# Designing a nanobody against an sce7726 family protein

The target is an sce7726 family protein from Pseudomonadota.

Target sequence: MRKTKIDSSTADMEIRSALHKKIIKNHQKGNDTLIINELGLAHGRNRIDVAVLDKHIHGYEIKSSKDTLARLSGQLNEYKKSLQKLTIVTAENHLAEILNNTPVWCGVTLAIKGPRGGITFKTIRRALLNPSADAFSIAHLLWRNETLQILKNNGINGHDLSGARKSLYLKLVDLLTINELVSNIKLYFRAREDWRVDLQPFENDD

Starting nanobody, numbered sequentially rather than by an antibody scheme: QVQLVESGGGLVQAGGSLRLSCAASGSSVSTLDLGWYRQAPGKQRELVAAILVGVPSVYADSVKGRFTLSRDNAKNTVYLQMNSLKPEDTAVYYCNVLIDPKYWGQGTQVTVSS

Computed backbone of the complex, before any changes:
């Protein structure tokens, strides 16, 4: 008998819970770290399972034993634009395919169910900086009002602030290094009251 | 530093079998996560099978049920038993550490004739 979709969803939540514990434990000394579930990328068209914002934006995608890898290539194409690091956290049955079909900068971590039923992790390939990370795509993590405030804080005034969100992002990336952009993203994410506000594409910017 | 040497390749007819060896020195195979990789002409190197400490071995879909990994701690060697070989298994086979492999040996050629 084949296992059902419900088993896959349960396994994903187990891996996610254990992953959060590992991330928190690893970053307890780093007091300037944000951990965000279901971070929207590309105006919410894609979501990464867990994002860790430290020096870099590091996304974690979970592939439980019941997941298919049919969407992996498409997910990678979207993630590589908006993430400085990416780690695929995988169950055993996907390890070979994931290693063979992800770039060398993409981290791969094996999630192992131990004899006592807990989830432990083994880093198979560590994540490196993504050479394709795109500051314009990273800027899309910011809301319009946050973008405006960053521009004002950096001396941009008046008519230069009246454009559509896309033109404001272009001004940001012209003004800031990628490191400065990430620092500002962390600052405004800490100030948000609701981490789950969707960064939907603008209705008039289709 | 661990040193790994592949051997056991050769020419075999389709349906046949070969046993590849990965002899380790400088560290015990009982403590290593090791992978067998292969590279066919014009293709990228791919992981074929991995033997992991404390976890069942993993296999690429293309070889599941045909290839089997084992350790011999006394000889400090990992074996890849390859059964029911197909022409598409023709490649140079490499043994390496699974975690961050940097340096590759010459490998061992496996040729499967139809």
């Amino acid at each position: 008998m084949r296992k059902t979709k419900i088993d896959s969803s349960t396994a994903d939540m187990e891996i996610r819970s254990a992953l959060h514990k590992k991330i928190i434990k690893n970053h307890q000394k780093g007091n300037d770290t944000l951990i965000i579930n279901e971070l929207g990328l590309a105006h919410g068209r894609n979501r990464i399972d867990v994002a860790v914002l430290d020096k870099h934006i590091h996304g974690y995608e979970i592939k439980s034993s019941k997941d298919t890898l049919a969407r992996l290539s498409g997910q990678l194409n979207e993630y590589k634009k908006s993430l400085q690091k990416l780690t695929i956290v995988t169950a055993e049955n996907h390890l070979a395919e994931i290693l063979n079909n992800t770039p060398v900068w993409c981290g791969v971590t094996l999630a192992i169910k131990g004899p006592r039923g807990g989830i432990t992790f083994k880093t198979i390939r560590r994540a490196l900086l993504n050479p394709s990370a795109d500051a314009f795509s990273i800027a899309h993590l910011l809301w319009r009002n946050e973008t405006l405030q960053i521009l004002k804080n950096n001396g941009i005034n008046g008519h230069d602030l009246s454009g559509a969100r896309k033109s404001l992002y272009l001004k940001l990336v012209d003004l800031l290094t990628i490191n400065e952009l990430v620092s500002n993203i962390k600052l405004y994410f800490r100030a948000r009251e609701d981490w789950r506000v969707d960064l939907q594409p603008f209705e008039n910017d289709d | 530093q661990v040193q790994l040497v592949e051997s056991g390749g050769g020419l075999v007819q389709a349906g046949g079998s070969l046993r590849l060896s990965c002899a380790a020195s400088g560290s015990s195979v009982s403590t290593l996560d090791l992978g067998w990789y292969r590279q066919a002409p014009g293709k990228q190197r791919e992981l074929v099978a991995a033997i992991l400490v404390g976890v069942p071995s993993v296999y690429a879909d293309s070889v599941k049920g045909r290839f089997t990994l084992s350790r011999d701690n006394a000889k400090n060697t990992v074996y890849l038993q390859m059964n029911s070989l197909k022409p598409e298994d023709t490649a140079v086979y490499y043994c390496n550490v699974l975690i961050d492999p940097k340096y590759w040996g010459q490998g061992t050629q496996v040729t499967v004739s139809s």

Every structure here, and every gain, loss or tie in binding, is computed rather than measured.

## 1. Val58 to Phe

Q: Is the Val58 to Phe variant predicted to bind more strongly or more weakly than the starting nanobody?

A: Much more weakly, so valine stays. Val58, in the binder's CDR2 loop, rests against target Glu92. With phenylalanine, no reliable bound arrangement emerges, perhaps because the ring is too bulky.

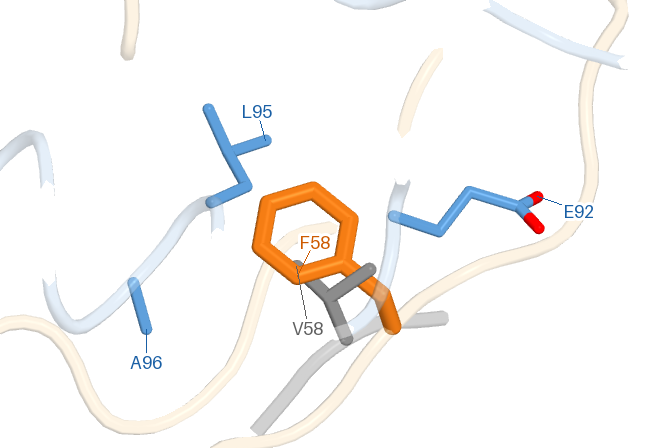
Val58 to Phe near target Glu92, Leu95 and Ala96, with the old side chain gray, the new one orange and target residues blue. Only one of the repeated predictions is pictured each time, with dashes for its possible hydrogen bonds; the discussion ignores those that don't recur across predictions.

## 2. Ser57 to Pro

Q: Should Ser57 to Pro be expected to gain binding?

A: Yes, and it becomes the best design so far. Neither residue at this CDR2 position keeps contact with the target. Elsewhere, binder Asp61 gains packing and a backbone hydrogen bond with target Glu97, while binder Asp100 loses its salt bridge to target Arg126. Proline restricts the backbone and may help by stiffening the loop.

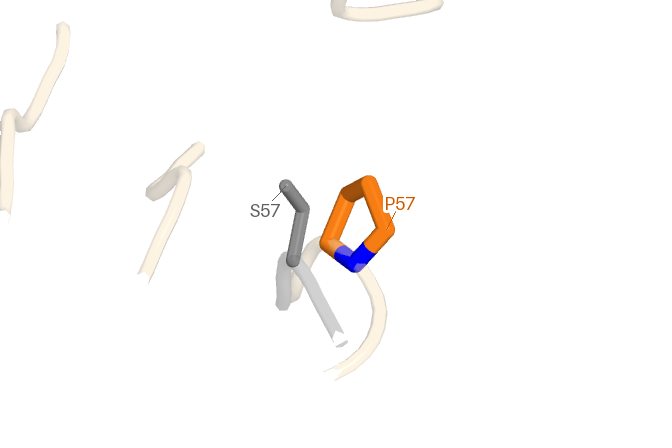
Ser57 to Pro, with no target residue close enough to draw.

## 3. Val58 to Ile

Q: What's the predicted binding verdict on Val58 to Ile?

A: Unfavorable, so valine stays. The larger side chain reaches target Leu95 as well as Glu92. Binder Leu47 also gains contact with target Leu99, and binder Asp100 pairs backbones with target Ile124. However, binder Asp61 loses its hold on target Glu97, which may outweigh those additions.

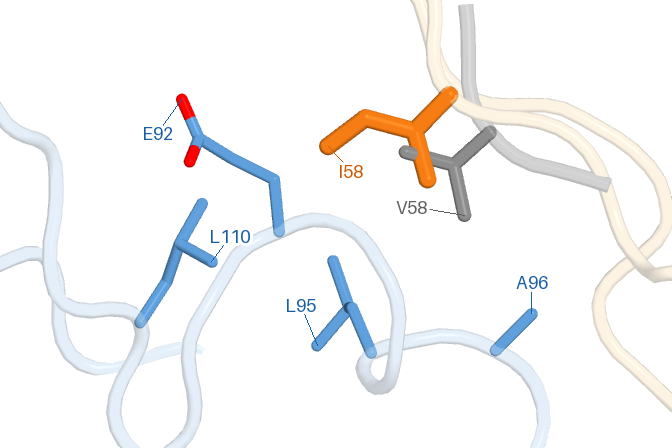
Val58 to Ile near target Glu92, Leu95, Ala96 and Leu110.

## 4. Tyr59 to Ser

Q: Is Tyr59 to Ser a stronger or weaker predicted binder than the best design so far?

A: Stronger, and serine is carried forward. Both the large ring and the small polar side chain only graze target Ala96 from CDR2, so the contacts do not explain the gain.

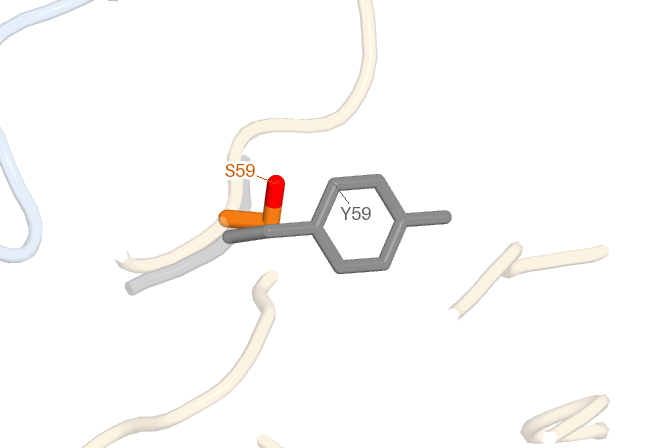
Tyr59 to Ser, with no target residue within drawing range.

## 5. Ser59 to Asp

Q: Does Ser59 to Asp count as a predicted gain in binding?

A: No, it is about neutral, and serine stays. Aspartate skims target Ala96 just as serine does. This peripheral position seems to tolerate a small side chain with or without a negative charge.

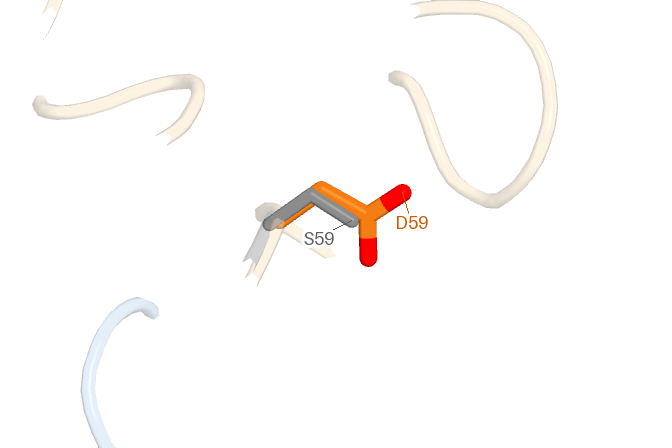
Ser59 to Asp, with no target residue near enough to show.

## 6. Val58 to Ile

Q: With Ser59 now in the binder, what's the computed verdict on Val58 to Ile?

A: Unfavorable: weaker binding, so valine remains. Isoleucine again adds target Leu95 to the Glu92 contact, and binder Asp61 again lets go of target Glu97. The repeat suggests that the extra bulk has a cost in this binding arrangement.

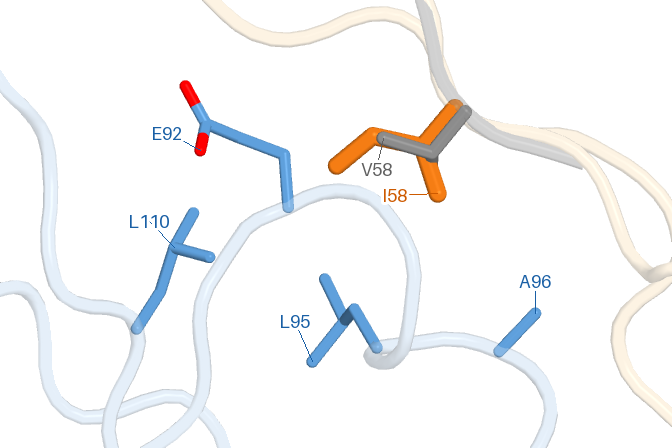
Val58 to Ile beside target Glu92, Leu95, Ala96 and Leu110.

## 7. Asp33 to Thr

Q: Is Asp33 to Thr modelled as a stronger binder or a weaker one?

A: A far weaker one, and aspartate stays. Asp33 in CDR1 forms a salt bridge with target Lys122. Neutral threonine cannot supply that pairing, and the complex can no longer be modelled with confidence. The charge pair probably anchors the binder.

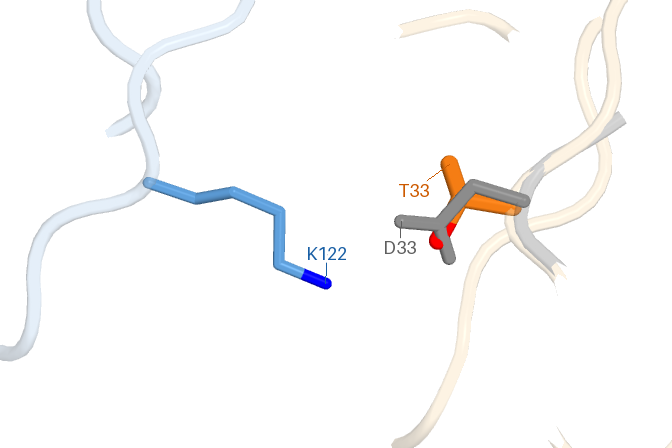
Asp33 to Thr next to target Lys122.

## 8. Ile99 to Val and Asp100 to Ser

Q: Should Ile99 to Val with Asp100 to Ser be expected to gain binding?

A: No, the pair loses a great deal and is dropped. In CDR3, Ile99 lies against target Lys122 and Ile124, whereas the shorter valine reaches only Ile124. Binder position 100 just brushes Ile124 before and after. This variant alone cannot divide the loss between the changes.

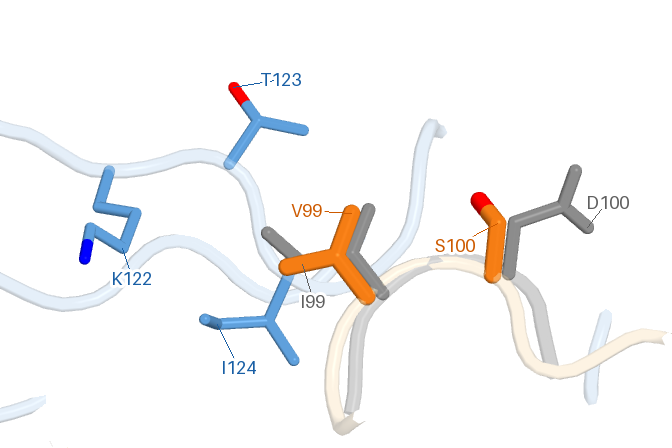
Ile99 to Val and Asp100 to Ser near target Lys122, Thr123 and Ile124.

## 9. Ile99 to Gly

Q: What's the predicted verdict on Ile99 to Gly?

A: Unfavorable, so isoleucine stays. Glycine gives up the packing against target Lys122 and Ile124, leaving only slight contact with Ile124 and Arg125. Binder Leu47 and Val55 gain target Leu99 and Leu110 respectively, but binder Asp61 loses target Glu97. Losing the hydrophobic side chain is a likely cost.

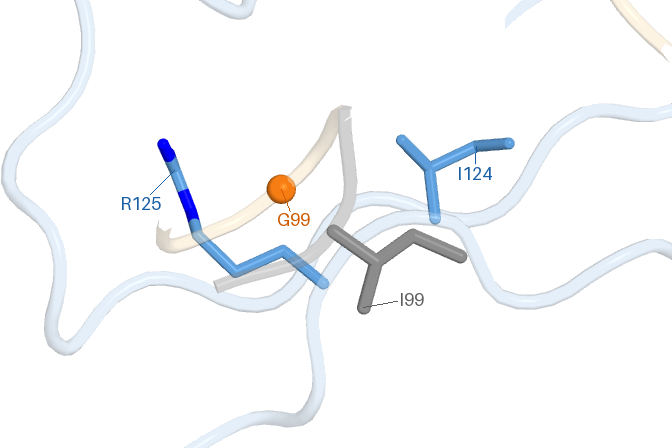
Ile99 to Gly near target Ile124 and Arg125, with the old binder laid onto the new pose.

## 10. Val58 to Lys

Q: Does Val58 to Lys make a stronger or weaker predicted binder?

A: A much weaker one, and it is discarded. Lysine might in principle pair with valine's neighbor, target Glu92, but no dependable pose results. A long, charged side chain may fit poorly so near the target's hydrophobic Leu95.

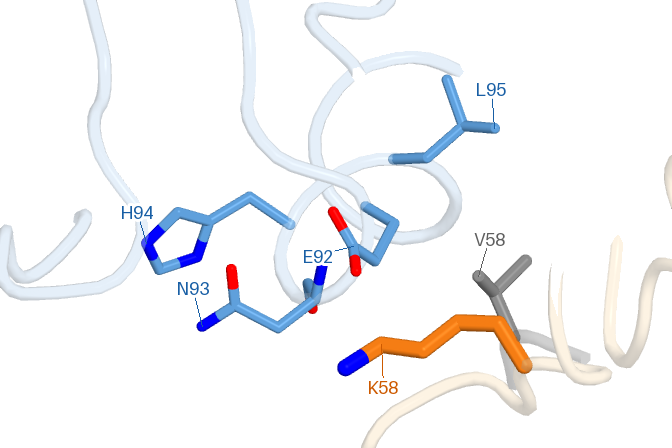
Val58 to Lys laid onto the earlier design's pose, near target Glu92, Asn93, His94 and Leu95.

## 11. Thr31 to Asn and Ser59 to Tyr

Q: Is Thr31 to Asn with Ser59 to Tyr predicted to gain binding?

A: No, it loses heavily, and neither change is kept. Position 31 in CDR1 has no lasting target contact either way, and binder position 59 still only grazes target Ala96. Binder Ile99 loses contact with target Lys122. Tyrosine's return may contribute, given variant 4, but asparagine's share is unknown.

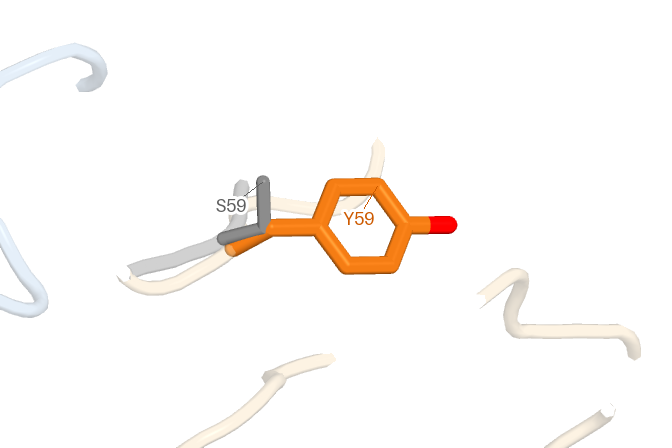
Ser59 to Tyr, with no target residue close enough to appear.

## 12. Ser28 to Thr

Q: What's the modelled binding verdict on Ser28 to Thr?

A: Indifferent: no real change, so serine stays. Neither side chain at this CDR1 position engages the target consistently, which probably leaves the added methyl group little to affect.

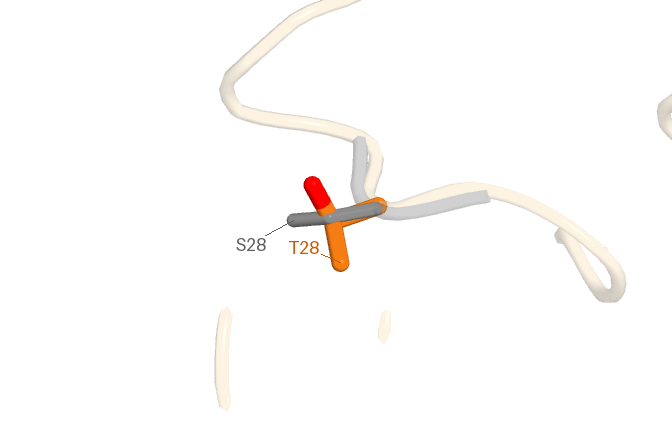
Ser28 to Thr, with no target residue near enough to draw.

## 13. Ile99 to Val

Q: Is Ile99 to Val alone predicted to strengthen or weaken binding?

A: It weakens binding, and isoleucine stays. Valine keeps target Ile124 but loses Lys122, and binder Val55 slips off target Glu92. Isoleucine's extra reach seems useful. The drop is smaller than in variant 8, suggesting that Asp100 to Ser adds its own penalty there.

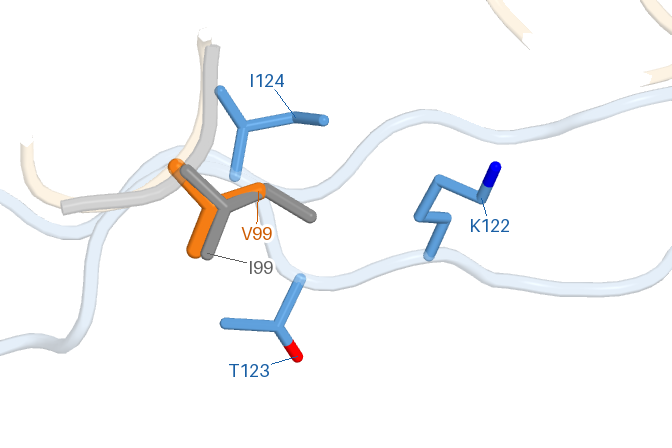
Ile99 to Val near target Lys122, Thr123 and Ile124.

## 14. Val58 to Ile and Lys102 to Arg

Q: Should Val58 to Ile with Lys102 to Arg be considered a predicted gain-of-binding variant?

A: Yes, by a wide margin, and it becomes the best design so far. The binder shifts on the target. Ile58 sits on target Leu95 and Ala96, a more hydrophobic surface than valine's Glu92. In CDR3, Arg102 lies against target Leu128, where lysine had no stable contact.

Binder Leu47 moves from target Ala96 to Leu99, and binder Val55 from target Glu92 and Ile112 to Leu110. Binder Val53 gains a backbone hydrogen bond to target Lys122. Isoleucine alone lowers predicted binding, so arginine may enable a fit that suits it, but arginine is never tested alone.

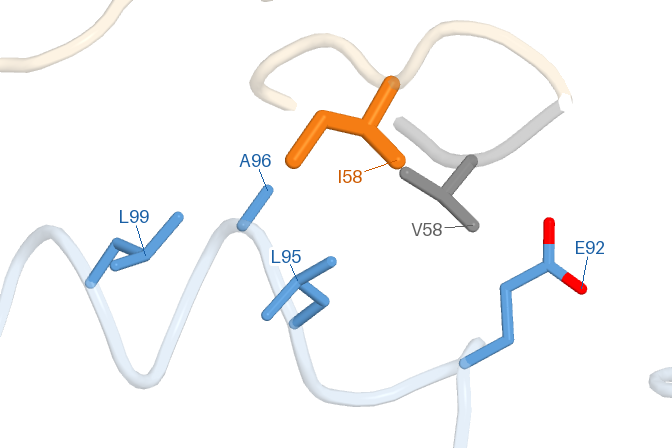
Val58 to Ile near target Glu92, Leu95, Ala96 and Leu99.

## 15. Val53 to Glu

Q: What's the computed verdict on Val53 to Glu?

A: Indifferent, so valine stays. Glutamate keeps this CDR2 position's backbone hydrogen bond to target Lys122 and adds a salt bridge. That may bring little because binder Asp33 already pairs with the same lysine.

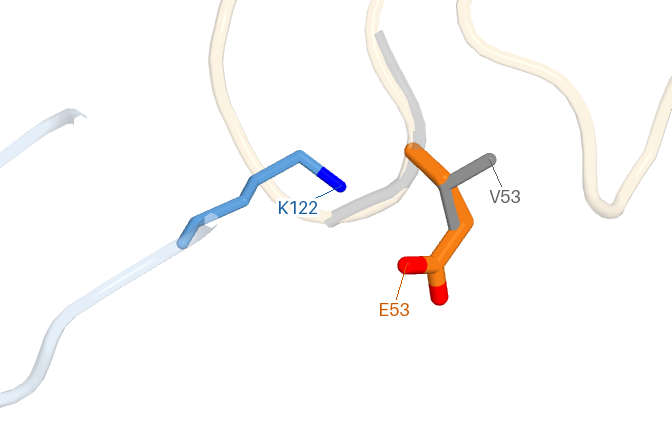
Val53 to Glu beside target Lys122.

## 16. Ile58 to Val and Ser59 to Tyr

Q: Does Ile58 to Val with Ser59 to Tyr give a stronger or weaker predicted binder?

A: A weaker one, so Ile58 and Ser59 remain. Valine holds target Leu95 but loses Ala96, which binder position 59 touches only lightly either way. Reduced packing and the restored tyrosine could each contribute.

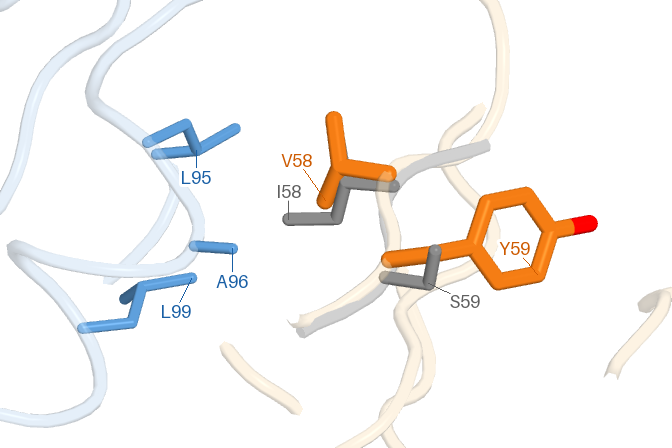
Ile58 to Val and Ser59 to Tyr near target Leu95, Ala96 and Leu99.

## 17. Asp100 to Asn

Q: Is Asp100 to Asn expected to gain binding?

A: No, it loses sharply, and aspartate stays. In the current pose, binder Asp100 forms a salt bridge with target Arg126. Asparagine has a similar shape but no charge, and leaves no trustworthy bound model, so the charge appears important.

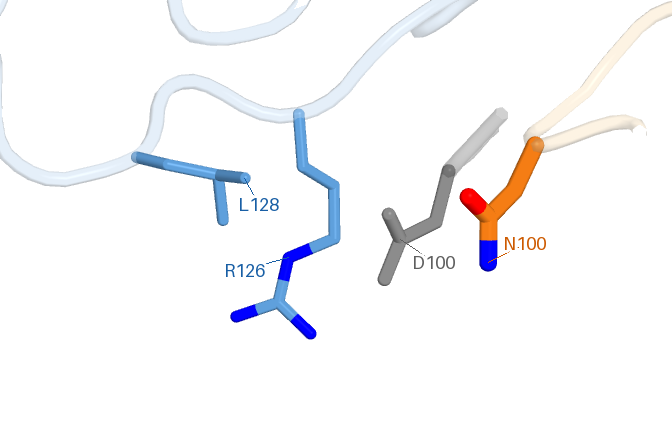
Asp100 to Asn near target Arg126 and Leu128.

## 18. Pro56 to Thr and Ile99 to Leu

Q: What's the predicted verdict on Pro56 to Thr with Ile99 to Leu?

A: Strongly unfavorable, and neither is kept. In CDR2, threonine loses proline's faint contact with target Glu92. Leucine retains target Thr123 and Arg126, but loses Ile99's packing on Arg125 and its backbone hydrogen bonds with Ile124 and Arg126.

Binder Val55, Ile58 and Pro101 lose target Leu110, Ala96 and Arg125 respectively, while binder Glu46, Leu47 and Val55 pick up target Asn100, Ala96 and Ile112. Disrupted backbone pairing is a plausible cause, though neither change is isolated.

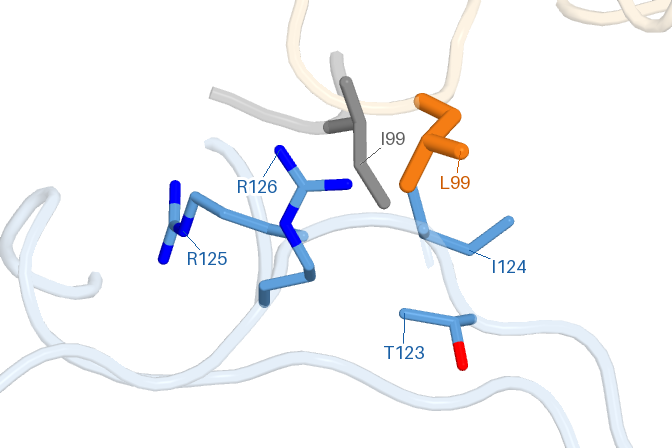
Ile99 to Leu near target Thr123, Ile124, Arg125 and Arg126.

## The final design

Variant 14 is the best overall, carrying Ser57 to Pro, Val58 to Ile, Tyr59 to Ser and Lys102 to Arg. Its interface is modelled with confidence, and its predicted binding is far stronger than the starting nanobody's.

Final sequence: QVQLVESGGGLVQAGGSLRLSCAASGSSVSTLDLGWYRQAPGKQRELVAAILVGVPPISADSVKGRFTLSRDNAKNTVYLQMNSLKPEDTAVYYCNVLIDPRYWGQGTQVTVSS

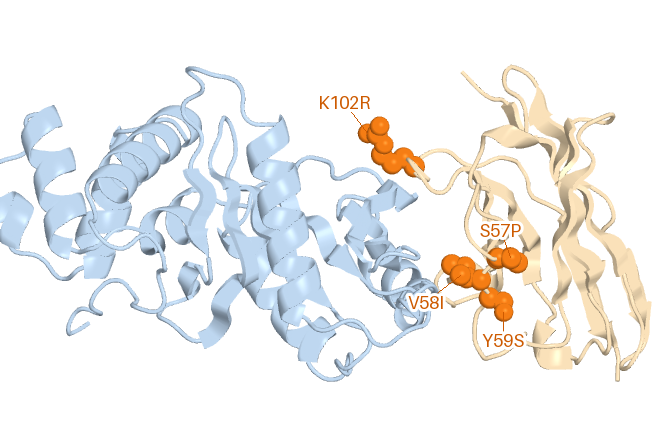
The final complex, with the target pale blue, the binder pale orange and side chains that differ from the start as orange spheres.

## What this target wants

The predictions favor acidic side chains at binder positions 33 and 100, facing target Lys122 and Arg126. Between those target residues, binder Leu98 packs against Ile124, while binder Ile99 covers Thr123, Arg125 and Arg126 and pairs with the target backbone. Binder Pro101 and Arg102 extend this contact to target Arg125 and Leu128.

They also favor aliphatic side chains on the neighboring hydrophobic surface: binder Leu47 on target Leu99, Val55 on Leu110, and Ile58 on Leu95 and Ala96. Ile58 is favored only alongside Arg102. Proline suits binder position 57 and a small polar residue suits 59, although neither makes substantial contact.

The predictions argue against neutralizing binder Asp33 or Asp100, shrinking Ile99, placing phenylalanine or lysine at 58, or restoring tyrosine at 59. Added contacts alone, even a new salt bridge, do not guarantee better predicted binding.